Mutating a minibinder against bacterial DNA polymerase beta

A methionine on a helix, flanked by histidines and leucines, marked the centre of this site on bacterial DNA polymerase beta, with a cluster of aspartates nearby. Structures and binding outcomes here were all computed, and none was measured.

Target sequence: MVADSIGIKAKYDQEVPVYPDQKTLEEICRKVVETAHPLRIILFGSAARGEMHQDSDVDILVLIPEGTHRLHTAMDLHQAMLDVNAEVAVDFVVAWPSQLEKHGASPYLIYRDVLREGMELYNAAA

Starting 65-residue minibinder: MMTREEANAELKTIVRELAREAGADPKDERDLLAFIDRYPGGRIAKRSKAAKESFVRRLVRYLPR

In silico complex, binder last:
């Protein structure tokens, strides 16, 4: 049962965790690294903005080497997430570096959000 | 209660519809359909049609346009 920080109020429509559970994010990242061997993992969207609620997806960009098959990578990631007992849905966006670099001239709003608000969770070069 | 086979058939129908709309490469569509056969449909069978569509849309976004 989640108690409101302001006091105990009706729970059924106002559970709003500000951030995903850190342990959950760490488990997701560990699984993604094992599965896809990414260049970077970047949290974006409502979770990165601190606006997440229980119905929100956790939006994660998974940057993989140029030319790697993005559909197959996404399928592998969703398969791997079946082993993770997360209470939140994860939306993976699998991308090549070139797609992220060209975002400023692109109509793809997702890459704009990553560049403006993204929080790096993992970097293979670090 | 939806069976595993019924859930898989529903997911494949959704895949075919969305792949056609996206102009998908036939090989990628085939790979996604085969993935659905391997995916544990029982986990999806309990979900609404909208939730199943959302799951498929997360994958169809990678089909060639």
């Amino acid at each position: 049962m989640v108690a409101d920080s302001i006091g105990i109020k009706a729970k059924y429509d106002q559970e709003v965790p500000v951030y995903p559970d850190q342990k959950t994010l760490e488990e997701i990242c560990r699984k993604v690294v094992e599965t896809a061997h990414p260049l970077r993992i970047i949290l974006f969207g409502s979770a990165a903005r601190g606006e997440m609620h229980q119905d929100s997806d956790v939006d994660i960009l998974v940057l993989i080497p140029e030319g790697t098959h993005r559909l197959h990578t996404a399928m592998d990631l969703h398969q791997a997430m079946l082993d993770v007992n997360a209470e939140v849905a994860v939306d993976f966006v699998v991308a090549w570096p070139s797609q992220l670099e060209k975002h400023g001239a692109s109509p793809y709003l997702i890459y704009r959000d990553v560049l403006r608000e993204g929080m790096e969770l993992y970097n293979a070069a670090a | 209660m939806m069976t595993r086979e019924e859930a898989n058939a529903e997911l494949k129908t959704i895949v075919r519809e969305l792949a056609r709309e996206a102009g998908a490469d036939p090989k990628d569509e085939r790979d996604l359909l085969a993935f659905i056969d391997r995916y544990p449909g029982g986990r999806i069978a309990k979900r609404s049609k909208a939730a199943k569509e959302s799951f498929v849309r997360r994958l169809v976004r990678y089909l060639p346009r």

Initially, binder Leu32, Phe35 and Leu59 met that methionine, target Met75. Binder Arg58 and Arg61 paired with target Asp57 and Asp91, respectively. Each variant was made from the running best and compared with it.

1. As a result of F35W+Y39L+L59A, predicted affinity fell sharply. Binder Phe35 and Leu59 had enclosed target Met75, while Tyr39 rested on target Leu82. The variant could not be placed reliably. Enlarging one side chain while shrinking two may have spoiled the hydrophobic fit.

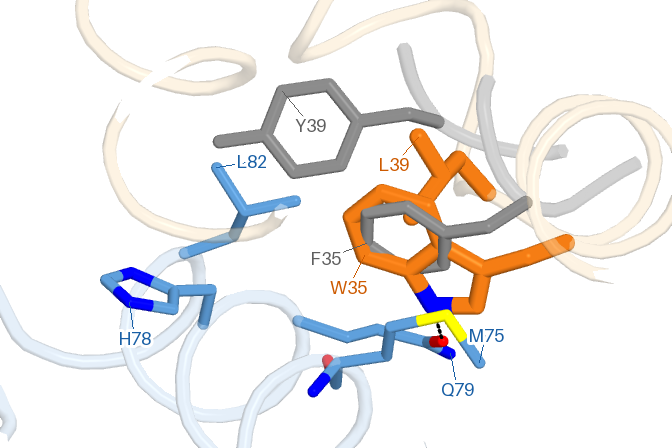
F35W and Y39L near target Met75, His78, Gln79 and Leu82, with old side chains gray, new ones orange and target residues blue. These views use one predicted model apiece and draw its polar contacts as dashes; the description keeps to bonds found in a majority of the models.

2. Next came R58N+L59S, and the predicted call was greatly reduced binding. No dependable pose emerged. On binder helix 3, asparagine lacked the charge that had paired with target Asp57, and small, polar serine probably covered target Ala74, Met75 and His78 poorly.

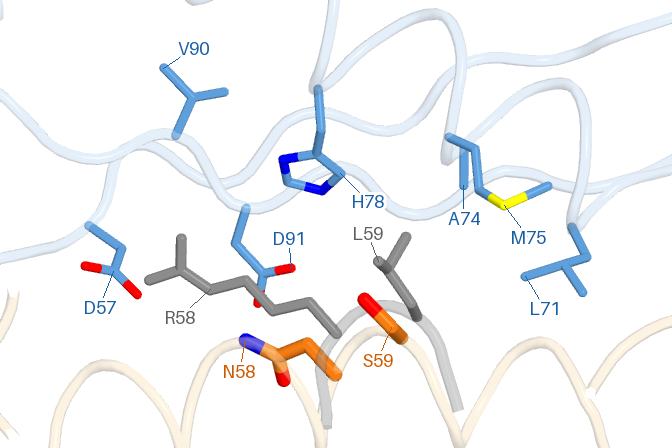
R58N+L59S laid onto the earlier pose, near target Asp57, Ala74, Met75 and His78.

3. L32T+F35Y was worth a look, because it severely impaired modelled binding. Both original helix 2 residues had touched target Met75. Each replacement brought a hydroxyl to that nonpolar contact, a possible penalty, though the pose was too uncertain to tell.

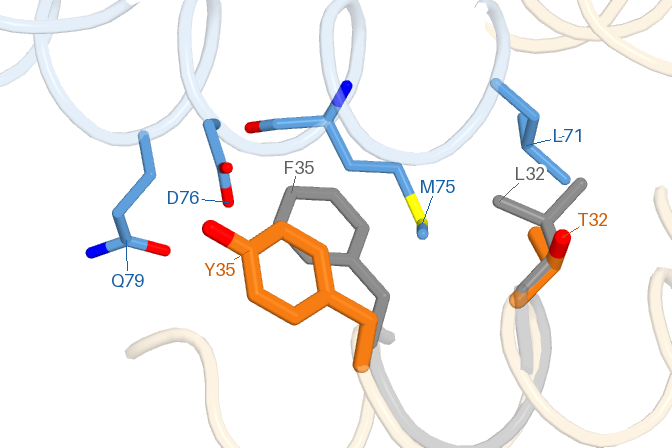
L32T+F35Y laid onto the earlier pose, near target Leu71 and Met75.

4. Computed for E29T+R61D: weaker binding. Binder position 29 made no lasting contact either way. Arg61 had formed a salt bridge with target Asp91 and a hydrogen bond to the target's Phe92 backbone. Aspartate kept neither, plausibly because like charges repel.

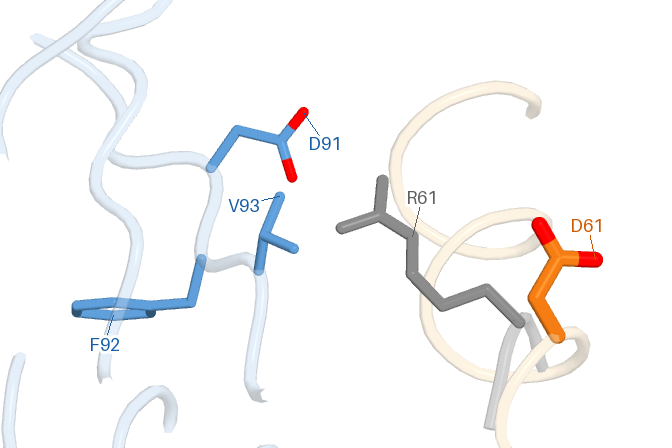
R61D beside target Asp91, Phe92 and Val93.

5. Under R58V+Y62L, predicted affinity moved far downward. Binder Arg58 had bridged to target Asp57, and Tyr62 had lain against target Arg70, Leu71, Ala74 and Val94, bonding to the Phe92 and Val94 backbone. Neither replacement side chain could make those polar links, and no trustworthy pose was found.

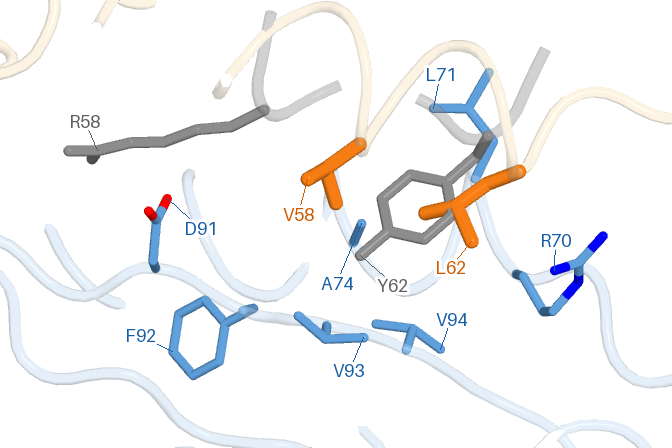
R58V+Y62L near target Arg70, Leu71, Asp91 and Val94.

6. Predicted affinity after R61D+Y62A stood far below that of the running best. Binder Ala62 still met target Arg70 and Leu71, but Asp61 only grazed Arg70. The pair gave up their links to target Asp91, Phe92 and Val94, perhaps releasing too much of that strand at once.

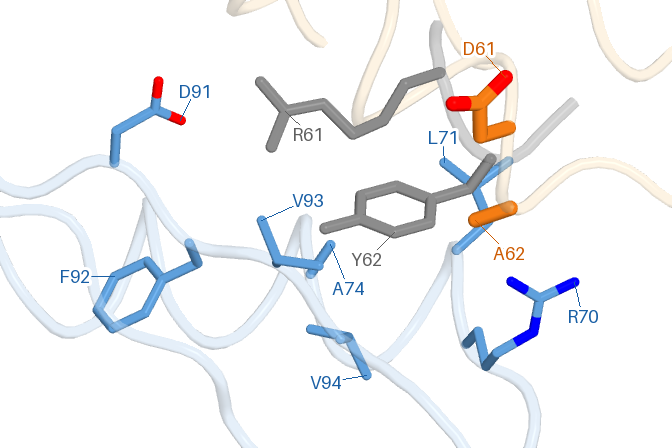
R61D+Y62A near target Arg70, Leu71, Asp91, Phe92 and Val94.

7. As a result of Y39F+R61K, expected affinity decreased. In the binder loop, Phe39 touched target Gln79 instead of Leu82. Lys61 preserved arginine's bonds to target Asp91 and Phe92, so the contacts offered no clear explanation.

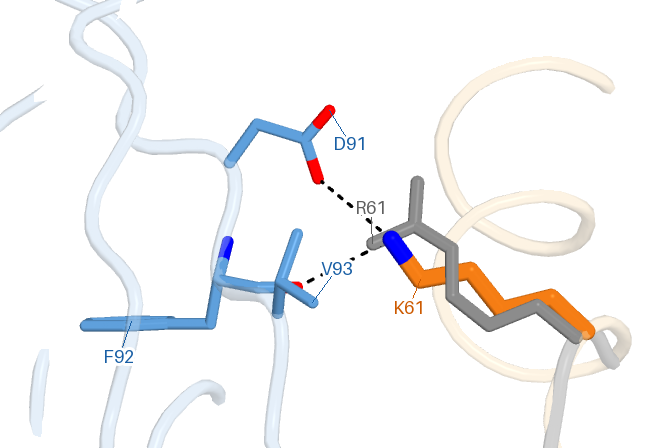
R61K beside target Asp91, Phe92 and Val93.

8. For F35V+P40I+R43T, the predicted call was much weaker binding. The binder shifted, with Val35 meeting target His72 and Met75. Its loop had held target Leu82 through Pro40 and Arg43, but Ile40 lost contact and Thr43 only brushed it. Binder hydrogen bonds to target His69 and His72 also disappeared.

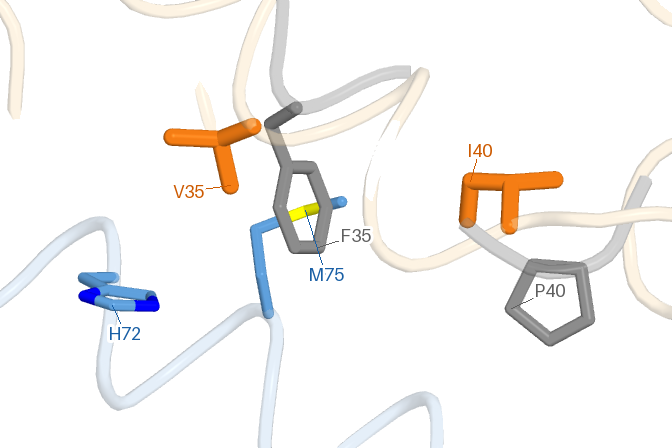
F35V and P40I near target His72 and Met75, with the old binder laid onto the new pose.

9. D31F+F35I merited a look, because it badly impaired predicted binding. Phenylalanine could not reproduce binder Asp31's hydrogen bond to target His72, and isoleucine removed the ring from target Met75. Without a credible pose, either change could have been responsible.

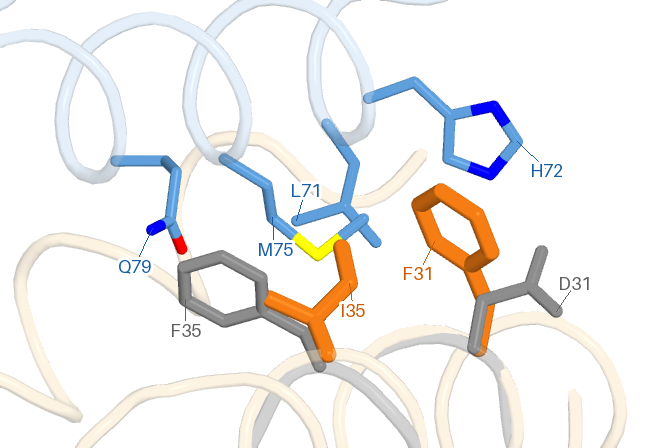
D31F+F35I laid onto the earlier pose, near target His72 and Met75.

10. Computed for F35Y+F55Y+Y62V: far weaker binding. The original binder rings had contacted target Met75, His78 and the pocket beside Leu71, respectively. Two gained hydroxyls and the third was removed, leaving the variant's placement unresolved.

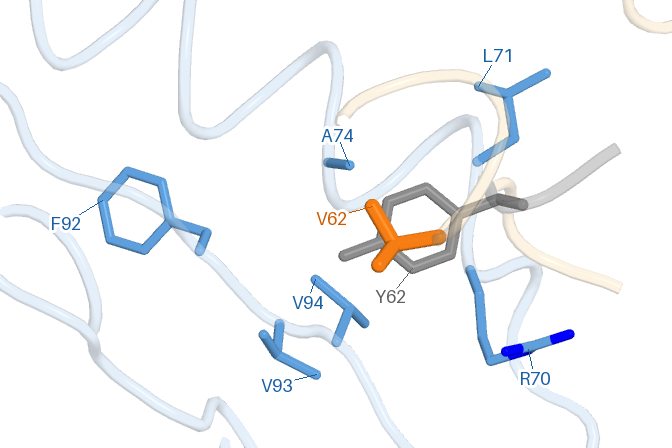
Y62V laid onto the earlier pose, near target Arg70, Leu71, Ala74 and Val94.

11. Under Y39H+R61K, modelled affinity moved downward. The pose shifted, and binder residues 39 and 40 both left target Leu82. Lys61 kept the salt bridge to target Asp91 but lost the Phe92 bond, suggesting that charge alone might not preserve the fit.

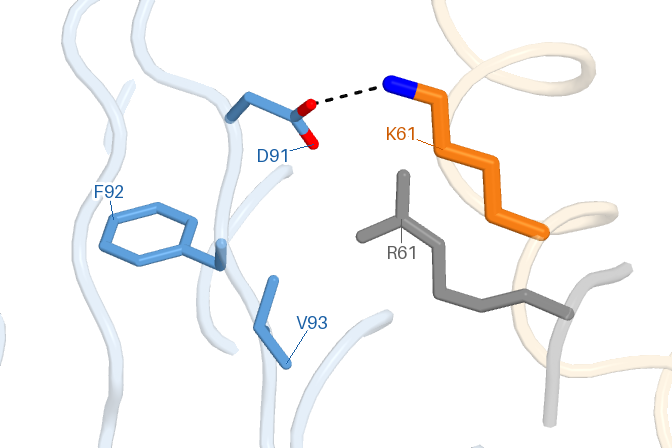
R61K near target Asp91, Phe92 and Val93.

12. Predicted affinity after S54K+R65P stood above that of the running best. Neither binder position had made steady contact, and terminal Pro65 still made none. Lys54 reached from helix 3 to form a salt bridge with target Asp57, a likely but unisolated source of the gain. Both mutations were carried forward.

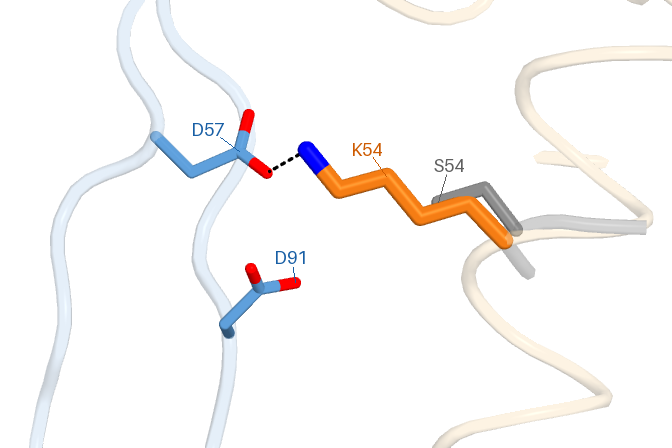
S54K beside target Asp57 and Asp91.

13. As a result of L32F+A51Q+L59M, predicted affinity decreased. Binder Phe32 pressed on target Met75, which leucine had only skimmed, and Gln51 added hydrogen bonds to target Asp55 and Asp57. Met59 exchanged target Leu71 for Met75 and His78. Although binder Arg61 lost its bond to target Phe92, the mostly richer contacts left the decline unexplained.

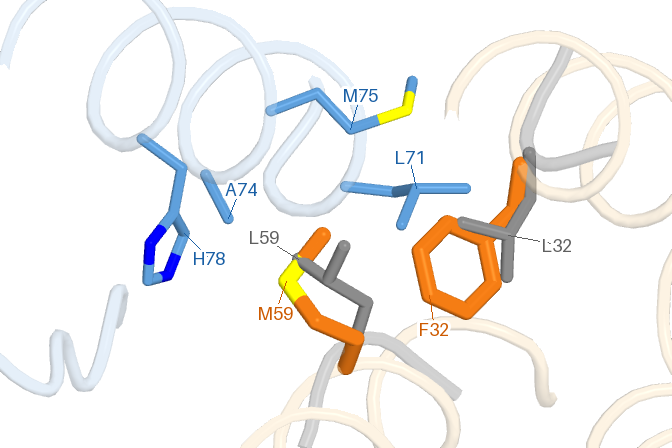
L32F and L59M near target Leu71, Ala74, Met75 and His78.

14. With Y62A+P64Q, the predicted call was enhanced binding. Binder Ala62 surrendered tyrosine's bonds to the target strand but stayed against target Arg70 and Leu71. The backbones of Ala62 and Gln64 now hydrogen-bonded to that arginine, and binder Leu63 reached Leu71. Removing the ring and proline may have let the tail settle differently. Unlike variant 6, this one retained Arg61, and it became the running best.

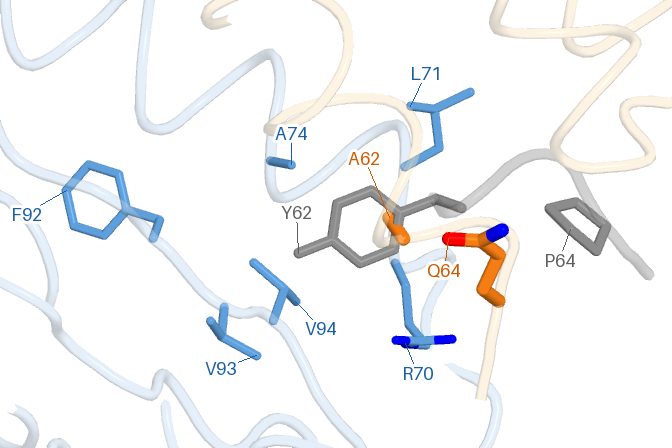
Y62A+P64Q near target Arg70, Leu71, Phe92 and Val94.

15. D31E+L59M+L63M was worth a look, because it improved predicted binding. The longer binder Glu31 kept its hydrogen bond to target His72 and added packing. Met59 exchanged target His78 for Leu71, keeping Ala74 and Met75, while Met63 stayed on Leu71. Flexible methionines may have suited this patch, but L59M also appeared in variant 13, so context probably mattered. All three were retained.

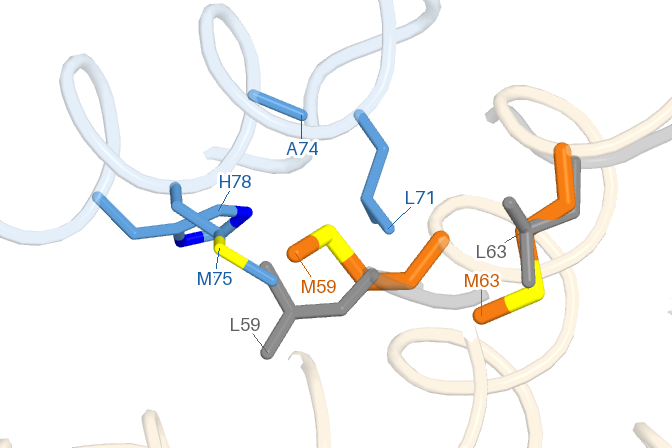
L59M and L63M near target Leu71, Ala74, Met75 and His78.

16. Computed for Y39Q+R58A+P65F: weaker binding. Binder Gln39 traded packing on target His78, Gln79 and Leu82 for one hydrogen bond to Gln79. Ala58 lost the salt bridge arginine had by then made with target Asp59. Phe65 met target Trp96 in place of a backbone bond to His103, apparently too little compensation.

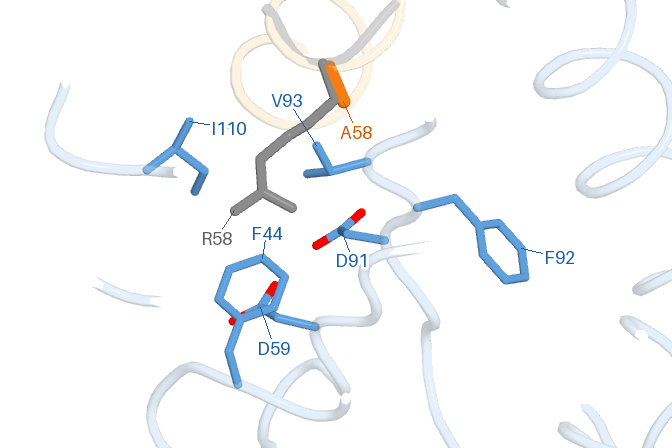
R58A near target Asp59, Asp91, Phe92 and Val93.

17. Under Y39F+R47I+R58H, expected affinity moved downward. Binder Phe39 kept target His78 and Leu82 but lost Gln79. Ile47 abandoned the loop's salt bridge to target Asp57, and His58 touched target Asp91 and Val93 without bridging to Asp59. Removing two positive charges beside the aspartates was a plausible cause.

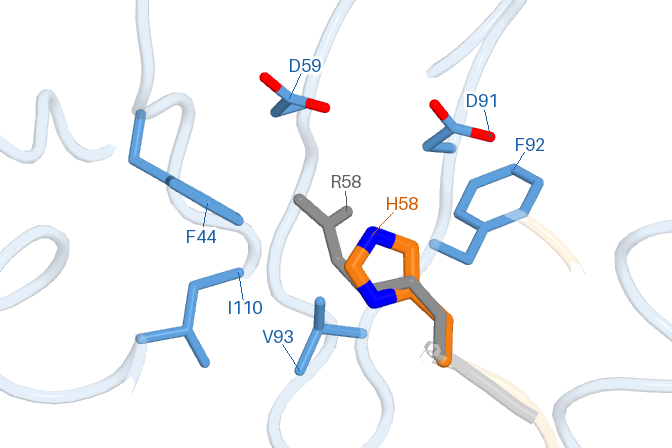
R58H near target Asp59, Asp91 and Val93.

18. Predicted affinity after I44F+A51Q stood roughly level with that of the running best, which was kept. Binder position 44 remained without steady contact, and Gln51 only grazed target Asp55, consistent with both lying at the margins.

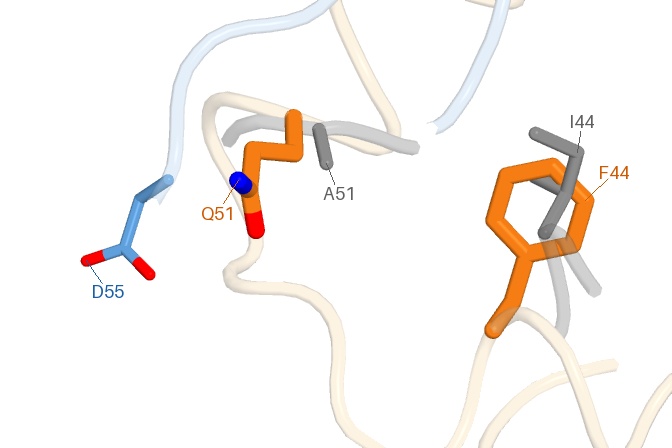
I44F+A51Q with target Asp55.

Variant 15 was the overall best, carrying D31E+S54K+L59M+Y62A+L63M+P64Q+R65P. Its interface was modelled with confidence, and its predicted binding far exceeded that of the start.

Final sequence: MMTREEANAELKTIVRELAREAGADPKDERELLAFIDRYPGGRIAKRSKAAKEKFVRRMVRAMQP

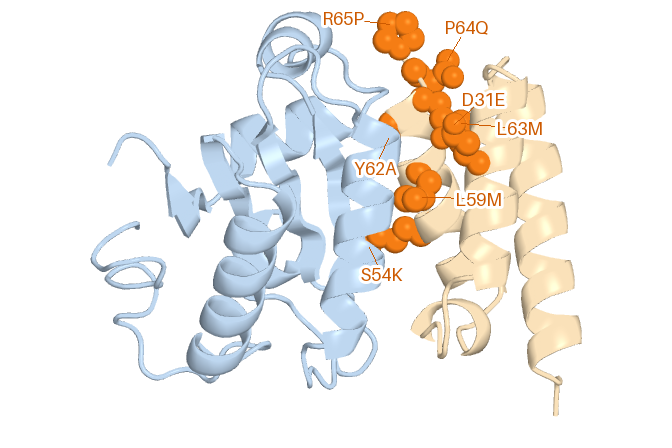
The final complex, with the target pale blue, the binder pale orange and side chains differing from the start as orange spheres.

The predictions favored nonpolar cover for target Leu71, Met75, His78 and Leu82, supplied by binder Leu32, Phe35, Tyr39, Phe55, Met59 and Met63. They favored long, positive side chains at binder positions 47, 54 and 58, facing target Asp57, Asp59 and Asp91, and an acidic hydrogen-bond partner at 31 for target His72. At the tail, they favored keeping Arg61, which ended against target Tyr111, and combining small Ala62 with Gln64, where the binder backbone bonded to target Arg70.

They disfavored every variant that replaced binder Phe35, Tyr39, Arg58 or Arg61, or put alanine or serine at 59. Because mutations always came in groups, these are cautions rather than proven single-residue effects, but the predictions pointed away from thinning the hydrophobic cover or removing positive charge near the target's aspartates.